# A helical minibinder against KhpA

The starting design is a 68-residue minibinder that lays its first and third helices against a helical face of the bacterial RNA-binding protein KhpA. Every structure and binding outcome described here is computed rather than measured.

Target sequence: MKELVEYIAQSLVDHPDQVRVTEEISDDQIKFRLSVAPEDLGKVIGVGGQVIHSIRNVVQAGGLKENKRVQIEAVKGGSDLVSN

Starting design: SMSLANEKLVEGFRFAANAIRAAYGKPPSPRDEEVVDRFVEKARKEPDVSIKDMMEHLKEFRKVVEAD

Here is the predicted structure of the unmutated complex.
């Protein structure tokens, strides 16, 4: 599931080498954090959040197969430099 | 007749396919639509379609789009 999010994000952005996906697994939840270059954040969110909504649908499908609730958020890469 | 999980995979597949088309500047074609239809039909018939299955079909889809 993580690898698929990476592949989709890498297809959408100008800096695919800066795409990173992390997952945090708890008892009944999986939280994905999609990190992209700062200038690519709008590309993974999309107009009105349409792109991130579609990525969320993919990860939610994986969560249903594992009986877990799934969340995803997109963040700027290098956020420890800019937006802590 | 599709499960909810398979419905969400199909929605995600269609989205990812359109994103790949847009990245290559290509409209839908009969050849690339055939790959989409094959994955959708698999998801209709098989309740255990995996993320790995989806990845393999997306890679094939990308090769078809590139070849046009």
């Amino acid at each position: 599931m993580k690898e698929l999010v990476e592949y989709i994000a890498q297809s959408l952005v100008d800096h695919p080498d800066q795409v990173r996906v992390t997952e945090e697994i708890s008892d009944d939840q999986i939280k994905f954090r999609l990190s992209v270059a700062p200038e690519d954040l709008g590309k993974v969110i999309g107009v009105g959040g349409q792109v991130i909504h579609s990525i969320r649908n993919v990860v939610q499908a994986g969560g249903l197969k594992e009986n877990k609730r799934v969340q995803i958020e997109a963040v700027k890469g290098g956020s420890d430099l800019v937006s802590n | 007749s599709m499960s909810l999980a398979n419905e969400k995979l199909v929605e995600g597949f269609r989205f990812a396919a359109n994103a790949i088309r847009a990245a290559y500047g290509k409209p839908p074609s009969p050849r690339d639509e055939e790959v989409v239809d094959r994955f959708v039909e698999k998801a209709r018939k098989e309740p255990d379609v995996s993320i790995k299955d989806m990845m393999e079909h997306l890679k094939e889809f990308r090769k078809v789009v590139e070849a046009d």

On the binder's first helix, Leu4, Ala5, Lys8 and Leu9 cover the target's Gln60 to Lys65 region, while Phe15, Ala16 and Ala19 meet target Ile8, Leu12, Val51 and Ser54. On its third helix, Ile51, Met54 and Met55 surround target Leu4. Hydrogen bonds join binder Asn6 and the Val49 backbone to target Lys65, binder Glu11 to target Asn57, and binder Arg62 to target Tyr7. Each mutant is built on and compared with the best design so far, called the template.

## Leucine 9 to isoleucine, phenylalanine 15 to isoleucine, leucine 58 to tyrosine

Incorporating these substitutions is predicted to leave affinity about the same. Binder Ile9 still meets target Ala61, Ile15 exchanges target Val51 for Gln50, and the larger Tyr58 rests on target Leu4, Tyr7 and Ile8. Losses elsewhere, including the hydrogen bond to target Asn57, may offset the gains. The template stays.

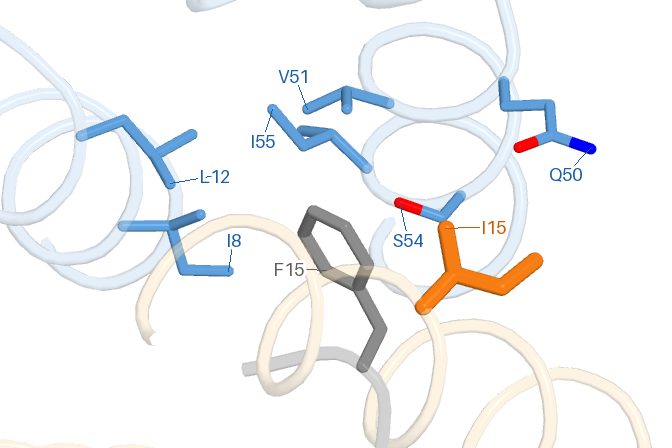
Phenylalanine 15 to isoleucine, with the old side chain gray, the new one orange, and target residues including Gln50, Val51 and Ser54 blue. In every panel, a dashed line is a polar contact in that particular model; the text counts only contacts that most of the models share.

## Isoleucine 20 to methionine, aspartate 48 to asparagine

This mutant is predicted to bind about as well as the template and is not kept. The longer Met20 reaches target Tyr7 and Ser11, which isoleucine only grazes, but binder Ala16 loses target Ile8. Loop position 48 remains at the fringe of target Lys65, charged or not.

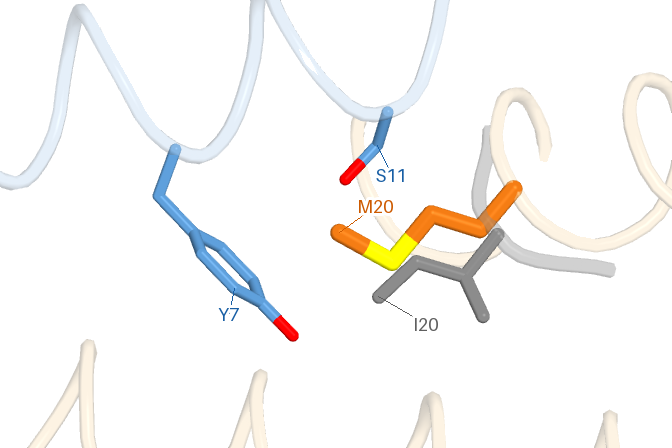
Isoleucine 20 to methionine beside target Tyr7 and Ser11.

## Valine 49 to isoleucine

Changing valine 49 to isoleucine leaves the modelled complex about as stable, so valine stays. This loop residue bonds to target Lys65 through its backbone, which probably makes an extra side-chain carbon immaterial.

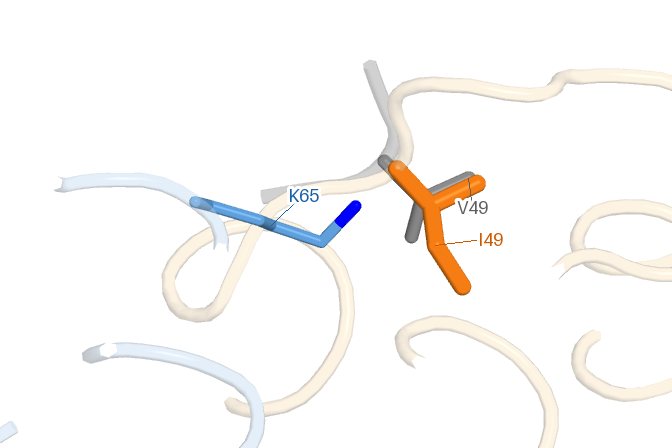
Valine 49 to isoleucine near target Lys65.

## Lysine 8 to glutamine, glycine 12 to glutamate, lysine 59 to tyrosine

Consider these substitutions together: they hurt predicted binding. In the template, binder Lys8 hydrogen-bonds to target Gln60 and lies along Ala61 and Leu64, while binder Gly12 and Lys59 skim target Val58 and Tyr7. The mutant cannot be placed reliably. Glutamate may not fit where glycine sits, though its effect is not isolated.

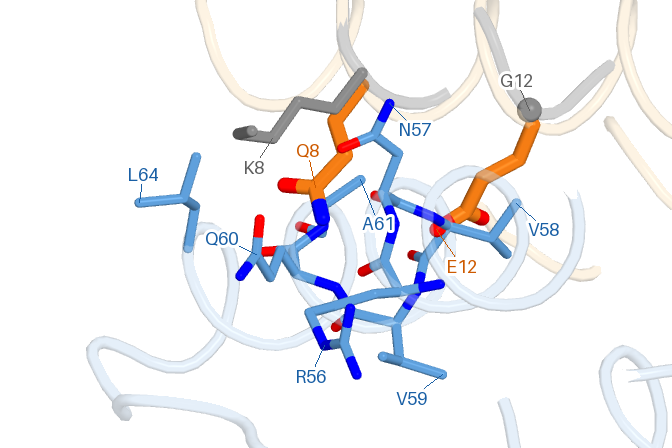
Lysine 8 to glutamine and glycine 12 to glutamate, laid onto the template's pose near target Asn57, Val58 and Gln60.

## Lysine 8 to threonine, methionine 54 to leucine, methionine 55 to tyrosine

Incorporating this set is not expected to alter affinity appreciably, and the template stands. Thr8 touches target Asn57 and Ala61 but lacks lysine's bond to Gln60. Leu54 keeps target Leu4 and loses Val58, while Tyr55 covers the same residues as methionine. A new backbone bond from binder Pro47 to target Lys65 may compensate.

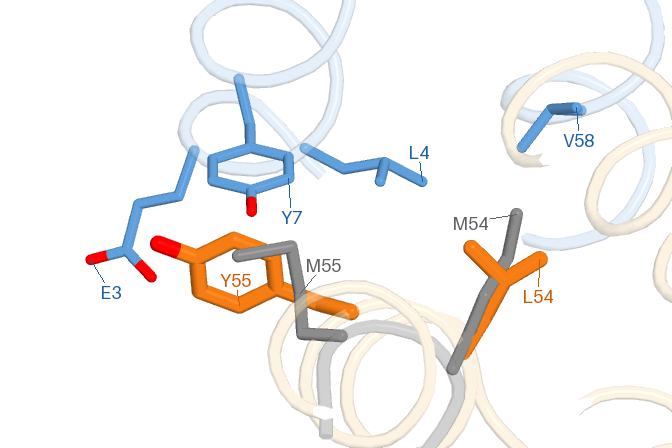
Methionine 54 to leucine and methionine 55 to tyrosine with target Glu3, Leu4, Tyr7 and Val58.

## Alanine 5 to lysine, leucine 9 to lysine, glutamate 11 to leucine

This mutant is predicted to bind worse, and no dependable arrangement emerges. The template's Ala5 and Leu9 make nonpolar contacts around target Ala61, Leu64 and Lys65, so lysines here plausibly bring like charges together. Leucine at binder position 11 also cannot reproduce glutamate's hydrogen bond to target Asn57.

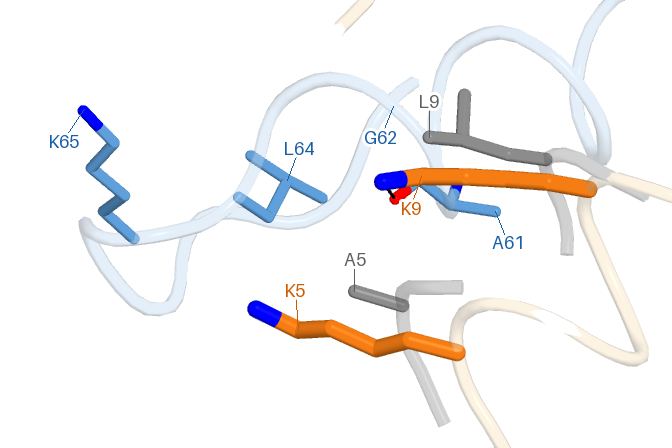
Alanine 5 to lysine and leucine 9 to lysine facing target Ala61, Leu64 and Lys65.

## Alanine 16 to lysine, alanine 23 to arginine

The computed outcome of this pair is a less stable complex, of uncertain geometry. In the template, Ala16 sits against target Ile8 and Ala23 brushes target Ser11. Long, charged side chains may be hard to accommodate beside this largely nonpolar patch.

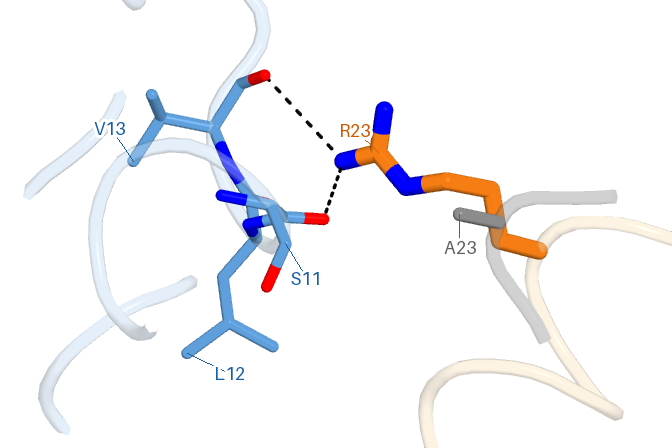
Alanine 23 to arginine near target Ser11, Leu12 and Val13.

## Phenylalanine 15 to glutamine, alanine 23 to glycine

Take these substitutions as a pair: they greatly help predicted binding, and the mutant becomes the template. Phenylalanine lies on target Val51 and Ser54, whereas the glutamine amide hydrogen-bonds to target Asn57 and the Ser54 backbone. The binder backbone at Gly12 and Ala16 also bonds to Ser54, suggesting that removing the ring lets the helices approach. Binder Ile20 gains target Ser11, binder Glu11 loses its bond to Asn57, and Gly23 makes no lasting contact. The contacts point to Gln15, but neither substitution is tested alone.

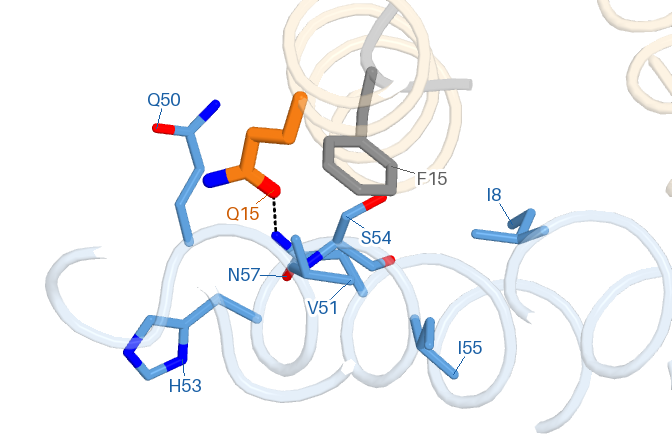
Phenylalanine 15 to glutamine among target Val51, Ser54 and Asn57.

## Alanine 19 to leucine, isoleucine 20 to tyrosine, arginine 62 to methionine

Incorporating these substitutions is predicted to reduce affinity sharply. The template's Ala19 touches target Leu12, while its Ile20 and Arg62 converge on target Ser11, the arginine now hydrogen-bonding there. Methionine gives up that polar group and tyrosine may crowd the site, but without a trustworthy model the cause stays open.

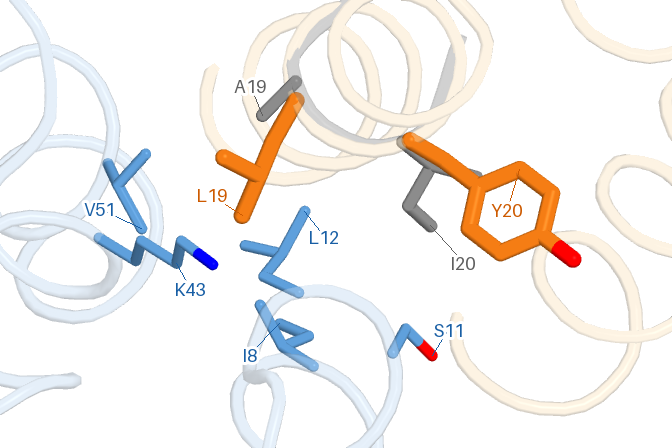
Alanine 19 to leucine and isoleucine 20 to tyrosine, laid onto the template's pose near target Ile8, Ser11 and Leu12.

## Glutamate 11 to serine, methionine 54 to phenylalanine, leucine 58 to valine

This mutant is expected to bind far worse, and its placement is unresolved. Glu11 is peripheral in the template, but Met54 covers target Leu4 and Val58, and binder Leu58 covers target Tyr7 and Ile8. Valine, shorter and less suited to a helix, may undermine this packing, although the effects cannot be separated here.

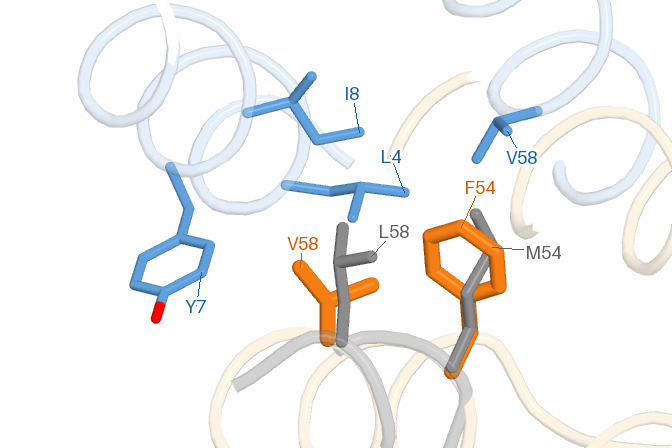
Methionine 54 to phenylalanine and leucine 58 to valine with target Leu4, Tyr7, Ile8 and Val58.

## Methionine 55 to leucine

Changing methionine 55 to leucine stabilizes the modelled complex and is carried forward. Both side chains contact target Glu3, Leu4 and Tyr7, and binder Pro47 gains a backbone bond to target Lys65. The local contacts do not explain the gain; perhaps the less flexible leucine pays less to be held still.

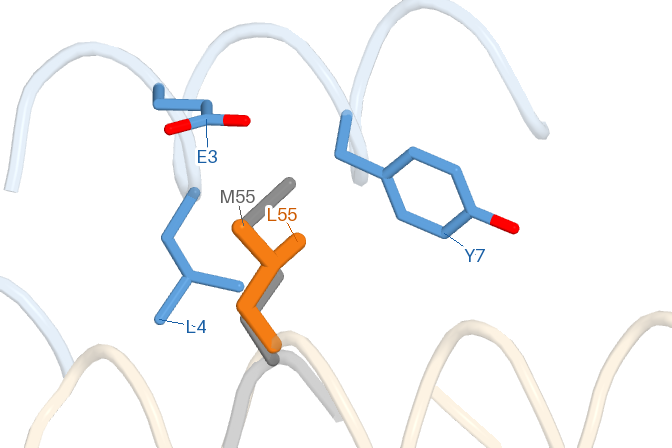
Methionine 55 to leucine against target Glu3, Leu4 and Tyr7.

## Alanine 19 to phenylalanine

Consider alanine 19 to phenylalanine: it badly hurts predicted binding. The ring keeps target Leu12 and adds Val51 and Ser54, and binder Lys59 gains a salt bridge to target Glu3. However, binder Lys8 loses target Asn57 and Gln60. The bulky, rigid ring may shift the first helix, so that more local contact makes a poorer overall fit.

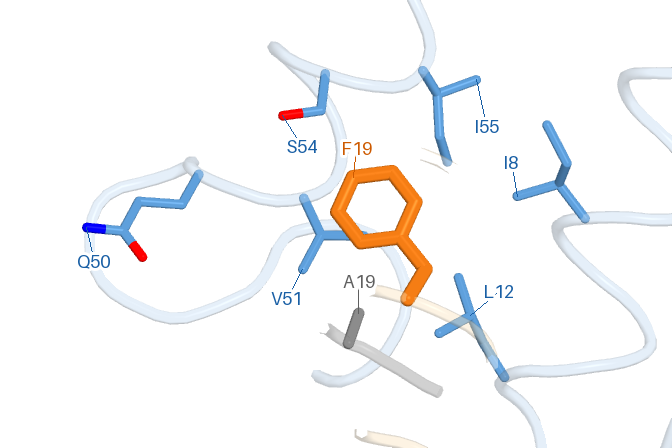
Alanine 19 to phenylalanine among target Leu12, Val51 and Ser54.

## Glycine 12 to asparagine, isoleucine 51 to leucine

Incorporating this pair greatly reduces computed affinity and leaves the binding geometry in doubt. The template's Gly12 bonds through its backbone to target Ser54, a close approach that a side chain could obstruct. Leucine also changes the branching where binder Ile51 meets target Met1, Leu4 and Gly62, so either substitution could contribute.

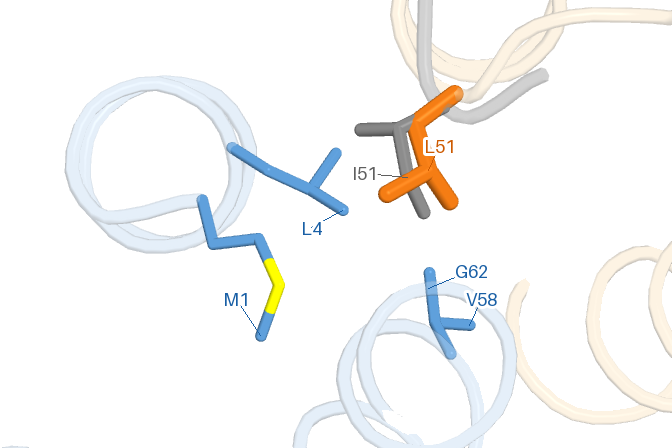
Isoleucine 51 to leucine beside target Met1, Leu4, Val58 and Gly62.

## Alanine 19 to leucine, glycine 23 to alanine, isoleucine 51 to valine

This mutant is predicted to bind far better and becomes the template. Leu19 extends beyond target Leu12 to Val51 and Ser54, as phenylalanine does, but its smaller, nonplanar side chain presumably fits more easily. The restored Ala23, a better helix former than glycine, also meets Leu12, and binder Val51 retains isoleucine's partners. Binder Leu9 and Arg62 gain packing on target Lys65 and Tyr7, while some contacts near the binder's amino terminus lapse.

The credit cannot be divided. Still, the earlier loss with Leu19 now seems more likely to involve the accompanying Tyr20 or Met62.

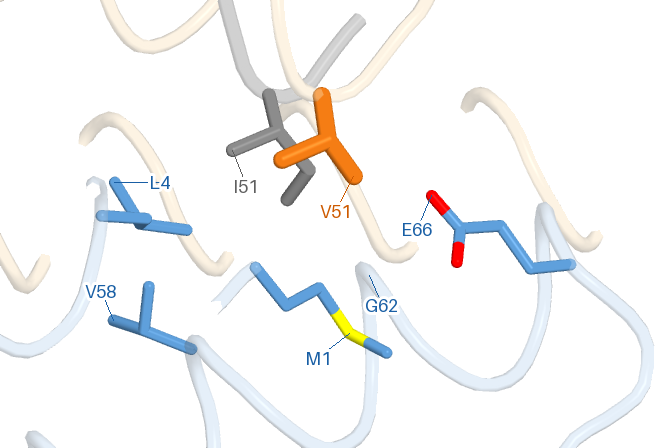
Isoleucine 51 to valine beside target Met1, Leu4 and Gly62.

## Valine 49 to tryptophan, leucine 55 to lysine

The predicted outcome of this pair is a strongly destabilized complex. Trp49 preserves the backbone bond to target Lys65. Lys55 forms a salt bridge with target Glu3 but surrenders leucine's packing on Leu4 and Tyr7, and binder Arg62 no longer lies against that tyrosine. An ion pair is probably poor compensation for nonpolar contact, though tryptophan may carry its own cost.

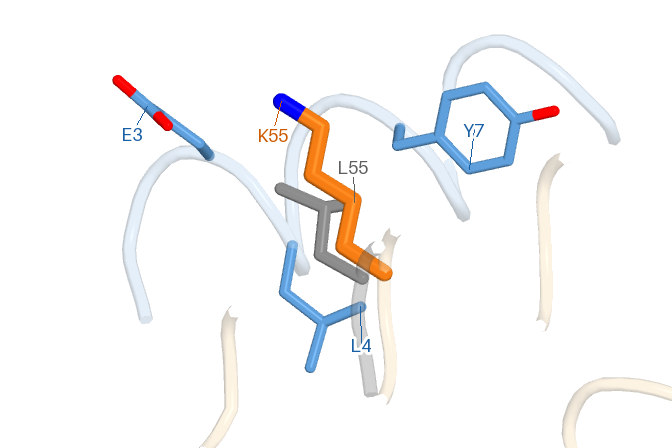
Leucine 55 to lysine with target Glu3, Leu4 and Tyr7.

## Asparagine 6 to glutamine, isoleucine 20 to threonine, leucine 55 to valine

Take these substitutions together: they severely hurt predicted binding, and no reliable complex results. Glutamine lengthens the side chain that bonds to target Lys65, while threonine and valine shrink those facing target Ser11 and the Leu4 and Tyr7 patch. Altered reach is a plausible cause.

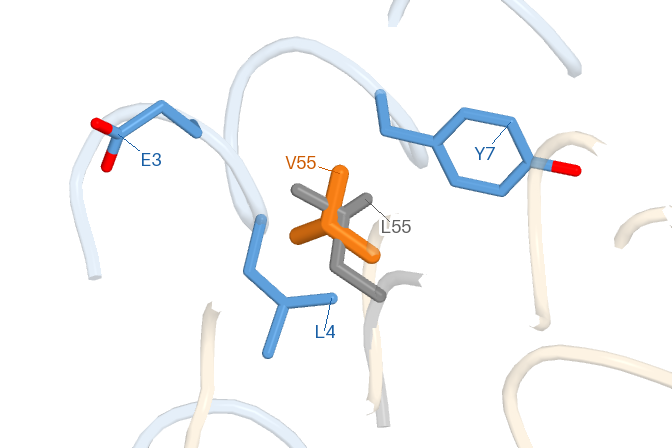
Leucine 55 to valine near target Glu3, Leu4 and Tyr7.

## Asparagine 6 to tyrosine, leucine 19 to serine, leucine 55 to tyrosine

Incorporating this set is expected to reduce affinity greatly, and the binder's position is ill defined. Tyr6 removes the amide that bonds to target Lys65, and small, polar Ser19 is unlikely to span target Leu12 and Val51 as leucine does. Tyr55 is tolerated in an earlier combination, which casts more suspicion on the other two.

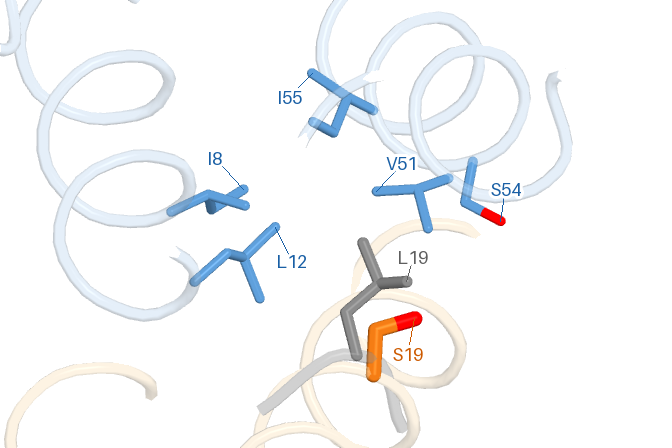
Leucine 19 to serine, laid onto the template's pose near target Leu12, Val51 and Ser54.

## Methionine 54 to phenylalanine

The methionine 54 to phenylalanine mutant is predicted to bind about as well, so methionine stays. The ring keeps target Val58 and adds Leu4, while binder Ala16 loses target Ile8. This tolerance suggests that the earlier loss with Phe54 owes more to binder Val58 or Ser11, although the template has since changed.

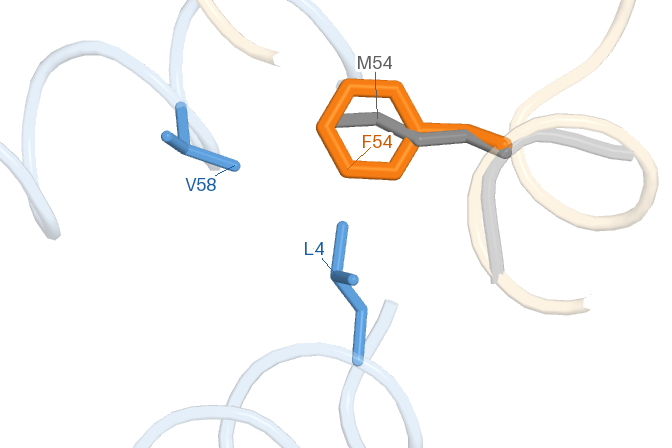
Methionine 54 to phenylalanine beside target Leu4 and Val58.

## Leucine 9 to phenylalanine, glutamine 15 to glutamate, phenylalanine 61 to leucine

The computed outcome of these substitutions is a less stable complex. Phe9 adds target Gly62 to leucine's contacts, Glu15 bonds to target Ser54 as well as Asn57, and position 61 has no persistent target contact in either form. Binder Ala5, Ala16 and Val51 lose target Leu64, Ile8 and Gly62 respectively. Those losses, partial burial of a charge or altered packing within the binder could be responsible.

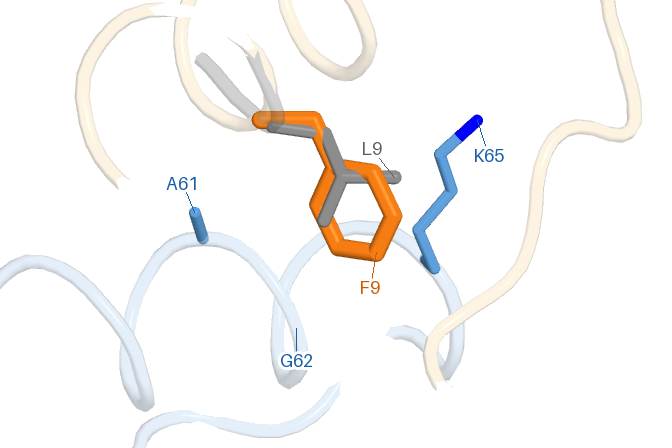
Leucine 9 to phenylalanine against target Ala61, Gly62 and Lys65.

## What KhpA asks of a binder

The best design, predicted to bind far better than the start, carries phenylalanine 15 to glutamine, alanine 19 to leucine, isoleucine 51 to valine and methionine 55 to leucine. Its interface is modelled with confidence.

Final design: SMSLANEKLVEGFRQAANLIRAAYGKPPSPRDEEVVDRFVEKARKEPDVSVKDMLEHLKEFRKVVEAD

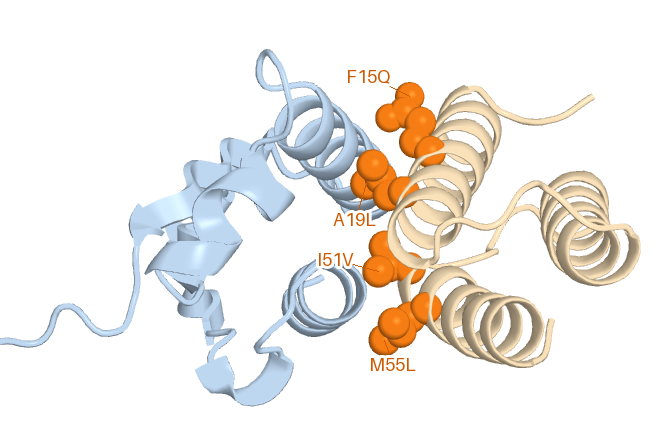
The whole final complex, with the target pale blue, the binder pale orange and side chains that differ from the start as orange spheres.

On the binder's first helix, the predictions favor a close, polar fit at target Ser54 and Asn57, with glycine at 12 and a neutral amide at 15. Beside it they favor nonpolar residues of limited size: alanines at 16 and 23, and leucine at 19 spanning target Leu12 and Val51. Target Lys65 is held by binder Asn6, Leu9 and the loop backbone at 47 and 49.

On the third helix, they favor hydrophobic side chains at 51, 54, 55 and 58 over target Leu4, Tyr7, Ile8 and Val58, with binder Arg62 bonding to target Tyr7 and Ser11. Leucine improves on methionine at 55, and position 54 accepts an aromatic ring.

The clearest thing to avoid is phenylalanine at 19. Combined substitutions also argue, less directly, against side chains at 12, positive charges at 5, 9, 16, 23 or 55, and shortening the leucines at 19, 55 or 58.